A nanobody against a DUF6984 family protein from Hymenobacter

The starting design was a 114-residue nanobody, modelled lying across several strands and neighbouring loops of a DUF6984 family protein from Hymenobacter. All structures and binding effects described here are computed, and experiments might show something different.

Target sequence, possibly one domain of the protein: MSRPLTAKEHFLVTLLLTGTAYADQLLPCLSEQRVTEMGDGSMGSVQFYPPSVNAERRFGDAVAEVWLKDEDGMSVLVTLLVDQHGQLHELDVWKVDFSPTVNLQIPSCN

Starting nanobody: QVQLQESGGGLVQAGGSLRLSCAASGSISGRYLMGWYRQAPGKQREFVAISSLYGTEYAGSVKGRFTISRDNAKNTVYLQMNSLEPEDTAVYYCNVAEGGRSYWGQGTQVTVSA

Computed backbone of the complex, before any changes:
Amino acid sequence: MSRPLTAKEHFLVTLLLTGTAYADQLLPCLSEQRVTEMGDGSMGSVQFYPPSVNAERRFGDAVAEVWLKDEDGMSVLVTLLVDQHGQLHELDVWKVDFSPTVNLQIPSCN
Amino acid sequence: QVQLQESGGGLVQAGGSLRLSCAASGSISGRYLMGWYRQAPGKQREFVAISSLYGTEYAGSVKGRFTISRDNAKNTVYLQMNSLEPEDTAVYYCNVAEGGRSYWGQGTQVTVSA
Repeated sequence: MSRPLTAKEHFLVTLLLTGTAYADQLLPCLSEQRVTEMGDGSMGSVQFYPPSVNAERRFGDAVAEVWLKDEDGMSVLVTLLVDQHGQLHELDVWKVDFSPTVNLQIPSCN
Repeated sequence: QVQLQESGGGLVQAGGSLRLSCAASGSISGRYLMGWYRQAPGKQREFVAISSLYGTEYAGSVKGRFTISRDNAKNTVYLQMNSLEPEDTAVYYCNVAEGGRSYWGQGTQVTVSA
């Protein structure tokens, strides 16, 4: 059930962490992270696995958010969340019309 | 379970203002997105505004005229609508969203006469 981050997910988490207080702690470990897909209607939200070391994982803080566009032109809000221990918790993907994400458009240099 | 109740709709002349309110009851986490959608007759429901954790976002057609705000102590979201145009006529729906789940109000009618 769990899997590594996709390239898009890795890029998004990197984008959202960069410049935040969490960057130094969390960026070096991204390639080792595993996620499970959430039941969000195929919008693309994932929960980071494994759970917090010693406790039930709870929402701790929202690190950052970014507005993107899906291929169908709909706006998508992507939010990176950490748990109460400051560890990666969720990458939340919310599309304004609640339809499945077709192909989330990721900004790039090229 | 979350229940939503909108209020503040009505009839107004073009150029006028209305303020919509939506009170949410039930168990709400601190990371809920709260927003407004609208549906005109014969059209699909469209996004109007949302209050996220870090800010707000608006549909292009309402940016600069509408302002969303929220009172987290009362779990209430507001939509201040200024410079209303006949094209803003619609049923306005409150929305609360978290983790792919969505809760909708019953809607409140806004009618803008020329």

Residues are numbered sequentially along each chain, without an antibody numbering scheme. The binder's L33 in CDR1, I50 in CDR2 and A97 in CDR3 gathered around the target's W94, with L33 also reaching target L77, and I50 and binder E57 lying against target W67. Binder S52 hydrogen-bonded to target E65, binder Y54 to the backbone of target A62, and binder R31 rested on target F59. The framework took part too, as Y37, F47 and W104 met the target loop carrying V96 and F98. Each variant was made from the best design so far, the incumbent, and compared with it.

The first variant made the CDR3 change A97Y, and predicted binding was stronger. The alanine had reached only the target's W94, whereas the tyrosine lay against M43 and F98 as well. The ring probably filled space among these hydrophobic side chains that a methyl group left empty. Binder Y37 lost its packing against target V96, but the variant became the incumbent.

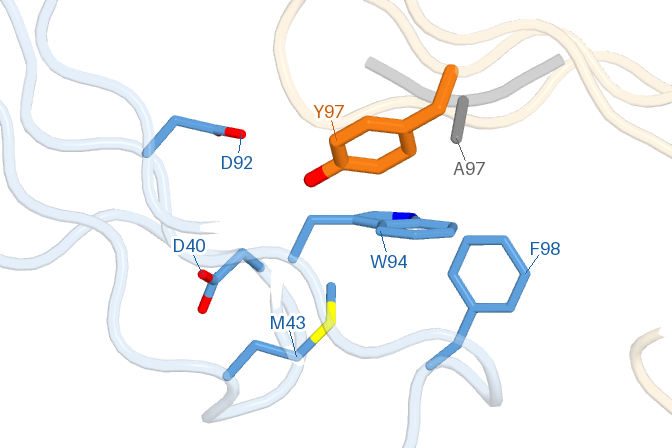
A97Y with target D40, M43, D92, W94 and F98, showing the old side chain in gray, the new one in orange and target residues in blue. Each close-up shows one of several predicted models, with close polar atoms joined by dashes; only those that persist from model to model count as bonds in the text.

G30V, in CDR1, left the modelled interaction about the same. The glycine had only grazed the target's F59, and the valine made proper contact with it. A new hydrophobic contact evidently need not bring a gain, and G30 stayed.

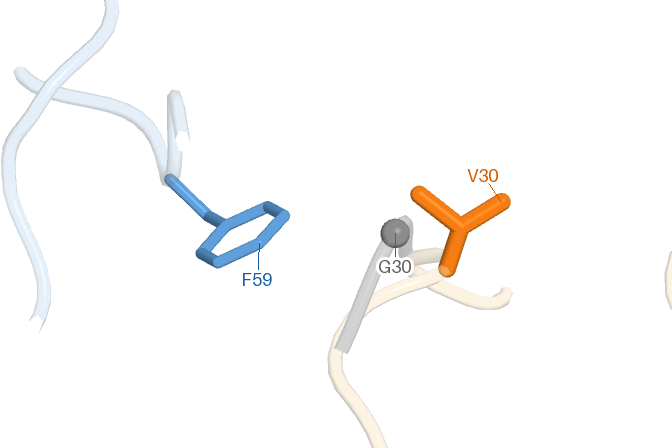
G30V beside target F59.

With I50P in CDR2, the predicted effect was negative. The isoleucine had spanned the target's W67 and W94, while the proline kept W94 and traded W67 for V96. Elsewhere, binder F47 picked up target M74 and binder E57 formed a salt bridge with target K69, but binder Y54 left target A64. Proline is short and lacks a backbone NH, so it may have both uncovered W67 and disturbed the local backbone. I50 was retained.

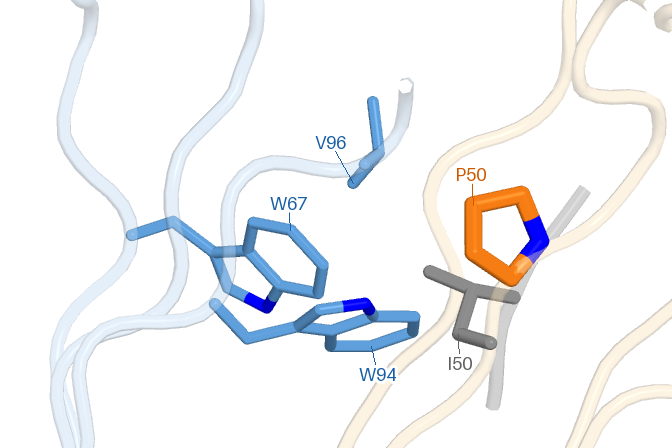
I50P with target W67, W94 and V96.

The next variant combined R31K in CDR1 with Y97F in CDR3, and the modelled interaction got weaker. In the incumbent, binder R31 formed a salt bridge with the target's D92, which lysine failed to keep despite its charge, although it stayed on F59. The phenylalanine held target M43 and W94 but exchanged F98 for V93, and binder Y54 lost its hydrogen bond to the backbone of target A62. Either conservative change could have been responsible, and both were dropped.

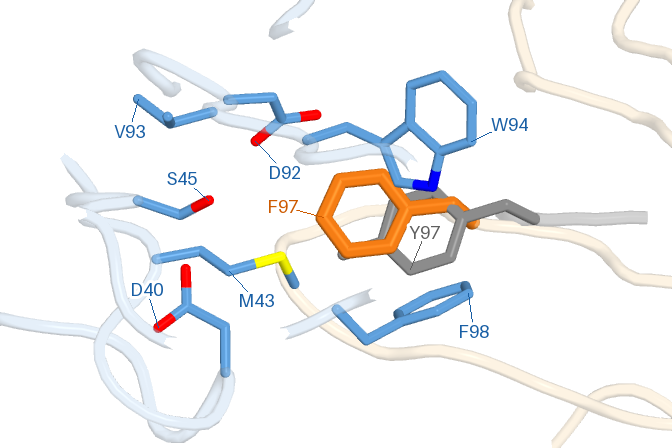
Y97F with target D40, M43, S45, D92, V93, W94 and F98.

R31L, paired with L53I in CDR2, also weakened predicted binding. The leucine at 31 made no lasting contact with the target, giving up both F59 and the salt bridge to D92. Isoleucine at 53 only skimmed target A62 and E65, as leucine had. New contacts from binder Y32, Y37 and Y54 did not compensate. The loss at 31 looked the likelier cause, though the two changes were not separated, and the incumbent stood.

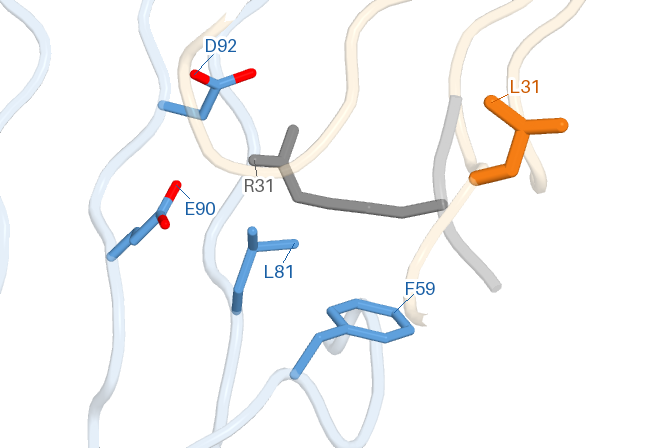
R31L with target F59, L81, E90 and D92.

For L53T alone, the predicted effect was positive. The threonine settled against the target's A62, which the leucine had hardly reached, and the neighbouring binder Y54 came to rest on A62 as well. A smaller, more polar side chain may have let this part of CDR2 sit closer to the target strand. T53 was carried forward.

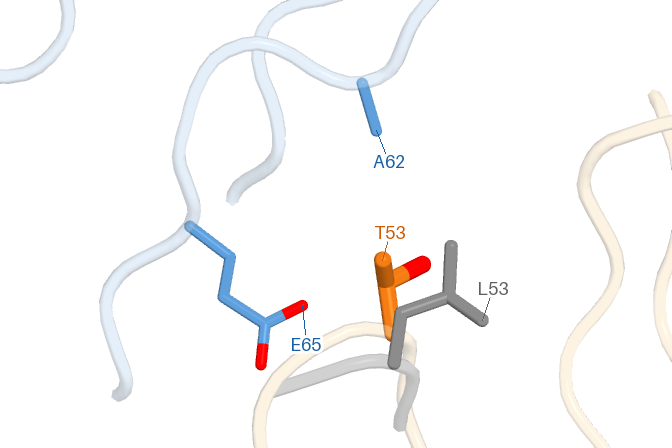
L53T with target A62 and E65.

Two further CDR2 changes, S52A and G55S, together made the modelled interaction stronger. Alanine at 52 gave up the serine's hydrogen bond to target E65. However, where G55 had made only glancing contact, S55 hydrogen-bonded to target E65 and W67, with a backbone hydrogen bond to E65 as well, and binder T53 gained a backbone hydrogen bond to E65. The loop seemed to have exchanged an isolated bond for a better network, although neither change could be credited alone. Both entered the incumbent.

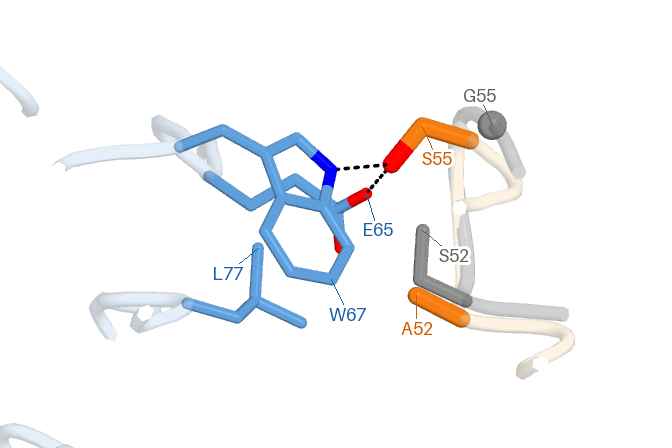
S52A and G55S with target E65, W67 and L77.

R31Y with the CDR3 change S102N had a neutral predicted effect. By now binder R31 lay against target F59 and T79, hydrogen-bonded to T79 and paired with D92. The tyrosine kept the F59 and T79 interactions and spread over A62, L81 and D92, at the cost of the salt bridge. N102 sat more firmly against target F98 than the serine had, and binder Y37 regained its packing with target V96. Broader coverage may simply have offset the lost charge pair. Neither change was kept.

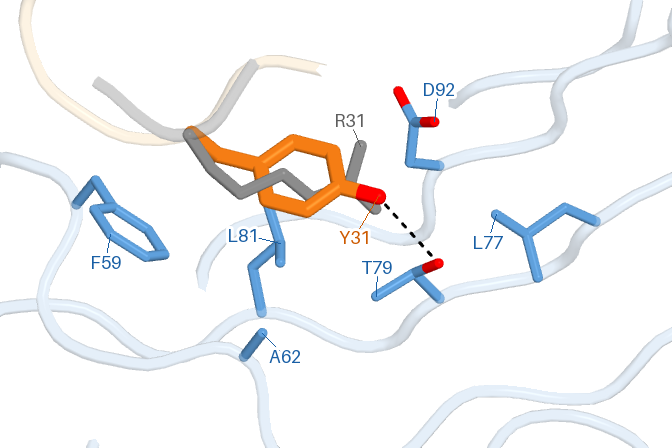
R31Y with target F59, A62, L77, T79, L81 and D92.

Predicted binding was much weaker when I50F and S55N were made together in CDR2. The phenylalanine touched the same target tryptophans as the isoleucine, W67 and W94, while the asparagine kept the backbone hydrogen bond to target E65 but lost the serine's other bonds to E65 and W67. Binder A52 and T53 gained contacts, yet binder R31 lost its salt bridge with target D92, Y54 came off target A62, and Y97 came off target M43. Losses across all the CDRs suggested that the added bulk had shifted the whole binder. The variant was discarded.

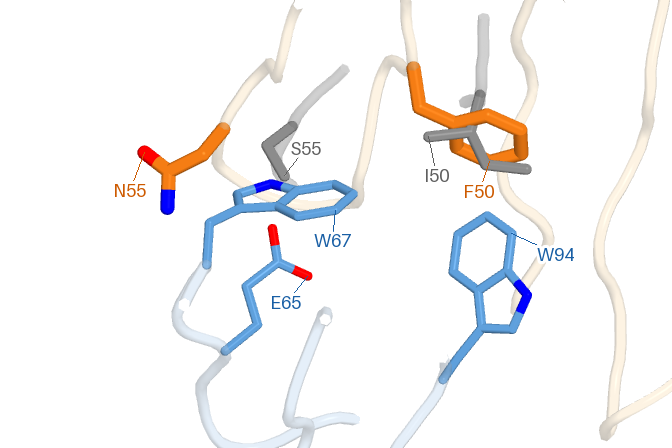
S55N and I50F with target E65, W67 and W94.

Another CDR2 pair, T53I and E57D, had a negative predicted effect. Isoleucine at 53 reproduced the threonine's contacts with target A62 and E65. The aspartate still lay against target W67 but no longer hydrogen-bonded to S75, plausibly because it is a methylene shorter than glutamate. Binder R31 also lost its packing against target T79. The cost could not be assigned to either change, and T53 and E57 remained.

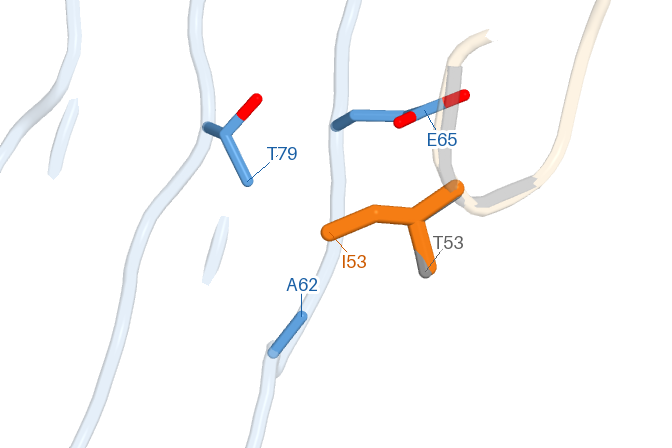
T53I with target A62, E65 and T79.

The modelled interaction got weaker with T56N in CDR2 and G100D in CDR3. Position 56 stayed on the fringe of the target's W67 with either side chain. G100 had brushed target G39 and D40, and the aspartate had no persistent contact at all. Repulsion from D40 was a reasonable guess, but such small differences in contact explained little. The incumbent was unchanged.

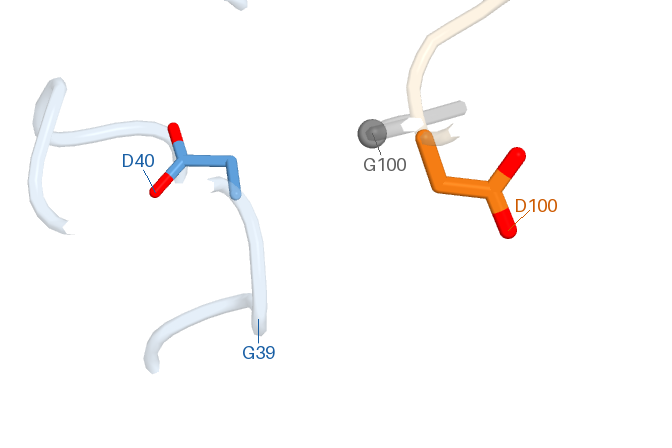
G100D with target G39 and D40.

L33F in CDR1 together with Y97R in CDR3 had a strongly negative predicted effect. The phenylalanine met target L77 and W94 just as the leucine had. The arginine stayed on W94 and formed a salt bridge with target D92, but abandoned M43 and F98. A charged side chain probably served that hydrophobic patch poorly, and the larger ring at 33 may have added crowding. Both changes were set aside.

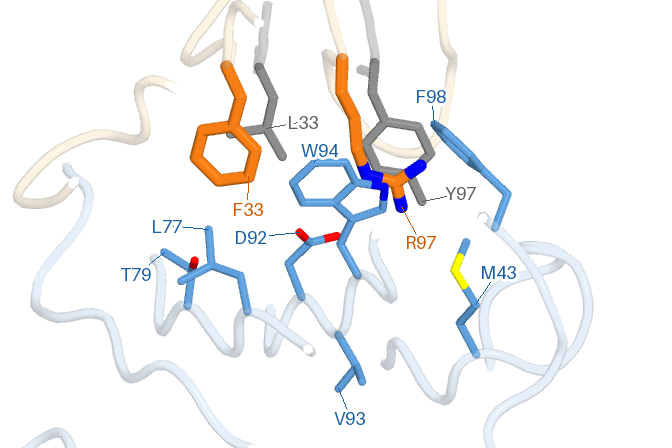
Y97R and L33F with target M43, L77, T79, D92, V93, W94 and F98.

N95R, at the base of CDR3, made predicted binding much weaker on its own. The asparagine had been only marginally in contact with the target's F98. The arginine pressed against that ring, and binder Y97 lost its hold on it. The long, charged side chain apparently displaced a better partner, and may also have been costly to bury. N95 stayed.

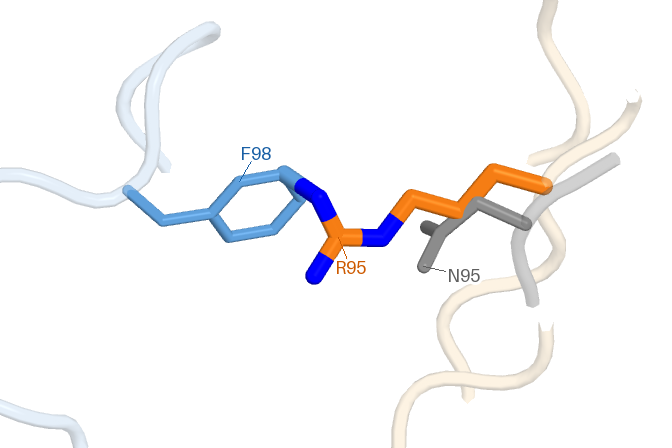
N95R beside target F98.

R31Y was then combined with G100Y, and the modelled interaction got stronger. Y31 again covered target F59, A62, T79, L81 and D92, keeping the hydrogen bond to T79 and forgoing the salt bridge. Y100 reached well beyond the glycine, lying against target M38, D40 and S45 and hydrogen-bonding to E90. Binder Y37 also recovered its packing with target V96. Since R31Y had been neutral alongside S102N, Y100 was the likelier source of the gain, but it was never tested alone. Both tyrosines were carried forward.

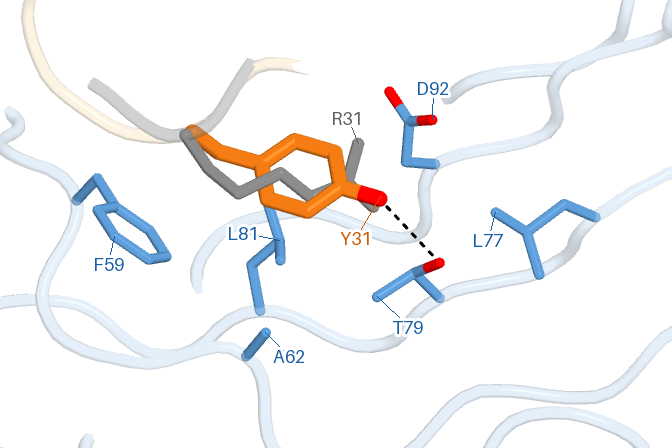
R31Y among target F59, A62, L77, T79, L81 and D92.

With S55F in CDR2, predicted binding was weaker. The backbone hydrogen bond to target E65 survived, but the serine's other hydrogen bonds to E65 and W67 gave way to nonpolar contact. Binder Y31 gained a hydrogen bond to target E65 and left D92, Y54 picked up target A64, and E57 lost its bond to target S75. The ring may have been too bulky to fit without disturbing its neighbours, and S55 was kept.

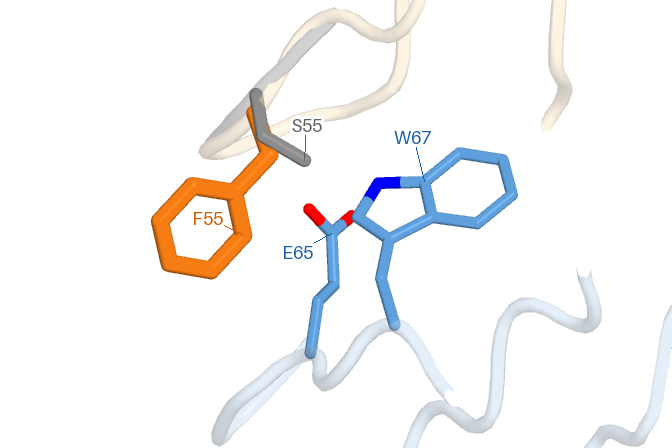
S55F with target E65 and W67.

S55V, at the same position, left predicted binding essentially unchanged. Valine likewise kept the backbone bond and otherwise lay against target E65 and W67. Binder Y31 and T53 gained hydrogen bonds to target E65 while losing their packing against target D92 and A62 respectively, and binder T56 gained a backbone hydrogen bond to target W67. The serine hydroxyl thus appeared dispensable when a compact side chain replaced it. The incumbent stayed.

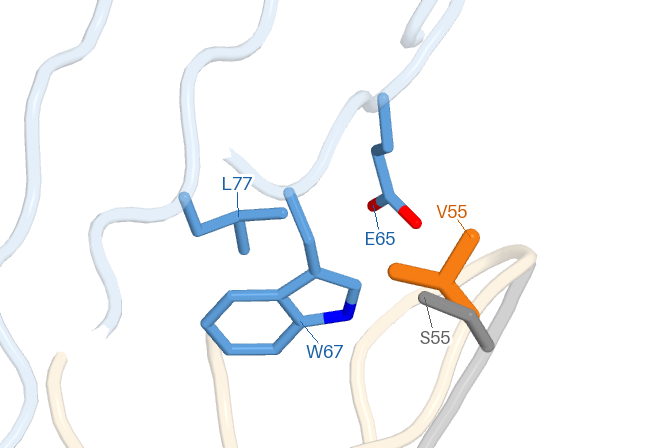
S55V with target E65, W67 and L77.

The best design overall carried R31Y, S52A, L53T, G55S, A97Y and G100Y. Its predicted binding was much stronger than that of the starting design, and its interface was modelled with confidence.

Final nanobody: QVQLQESGGGLVQAGGSLRLSCAASGSISGYYLMGWYRQAPGKQREFVAISATYSTEYAGSVKGRFTISRDNAKNTVYLQMNSLEPEDTAVYYCNVYEGYRSYWGQGTQVTVSA

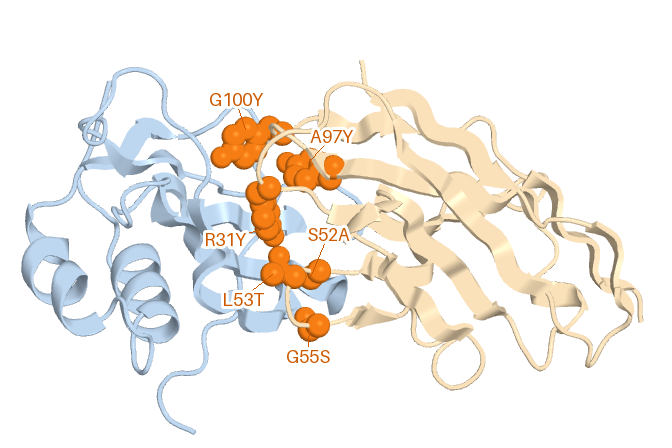
The whole final complex, with the target in pale blue, the binder in pale orange and the side chains that differ from the start as orange spheres.

For this target, the predictions favored a hydrophobic core around its W94, with binder Y97 extending to target M43 and F98, the aliphatic L33 and I50 reaching target L77 and W67, and framework Y37, F47 and W104 against the target's V96 and F98 loop. Along the target strand from A62 to W67, they favored compact CDR2 side chains and backbone hydrogen bonds: threonine at 53, alanine at 52 paired with serine at 55, where valine did about as well, and Y54 and E57 left in place. Tyrosines at binder positions 31 and 100 were favored together, combining broad contact with hydrogen bonds to target T79 and E90, though arginine also served at 31.

The clearest things for a binder to avoid, on these predictions, were proline at 50, phenylalanine at 55 and arginine at 95. Phenylalanine at 33 or 50, lysine or leucine at 31, arginine or phenylalanine at 97 and aspartate at 57 or 100 were also suspect, though each was tried only alongside another change. New contacts were not enough by themselves, and tended to go with weaker predicted binding when they displaced those already holding the interface.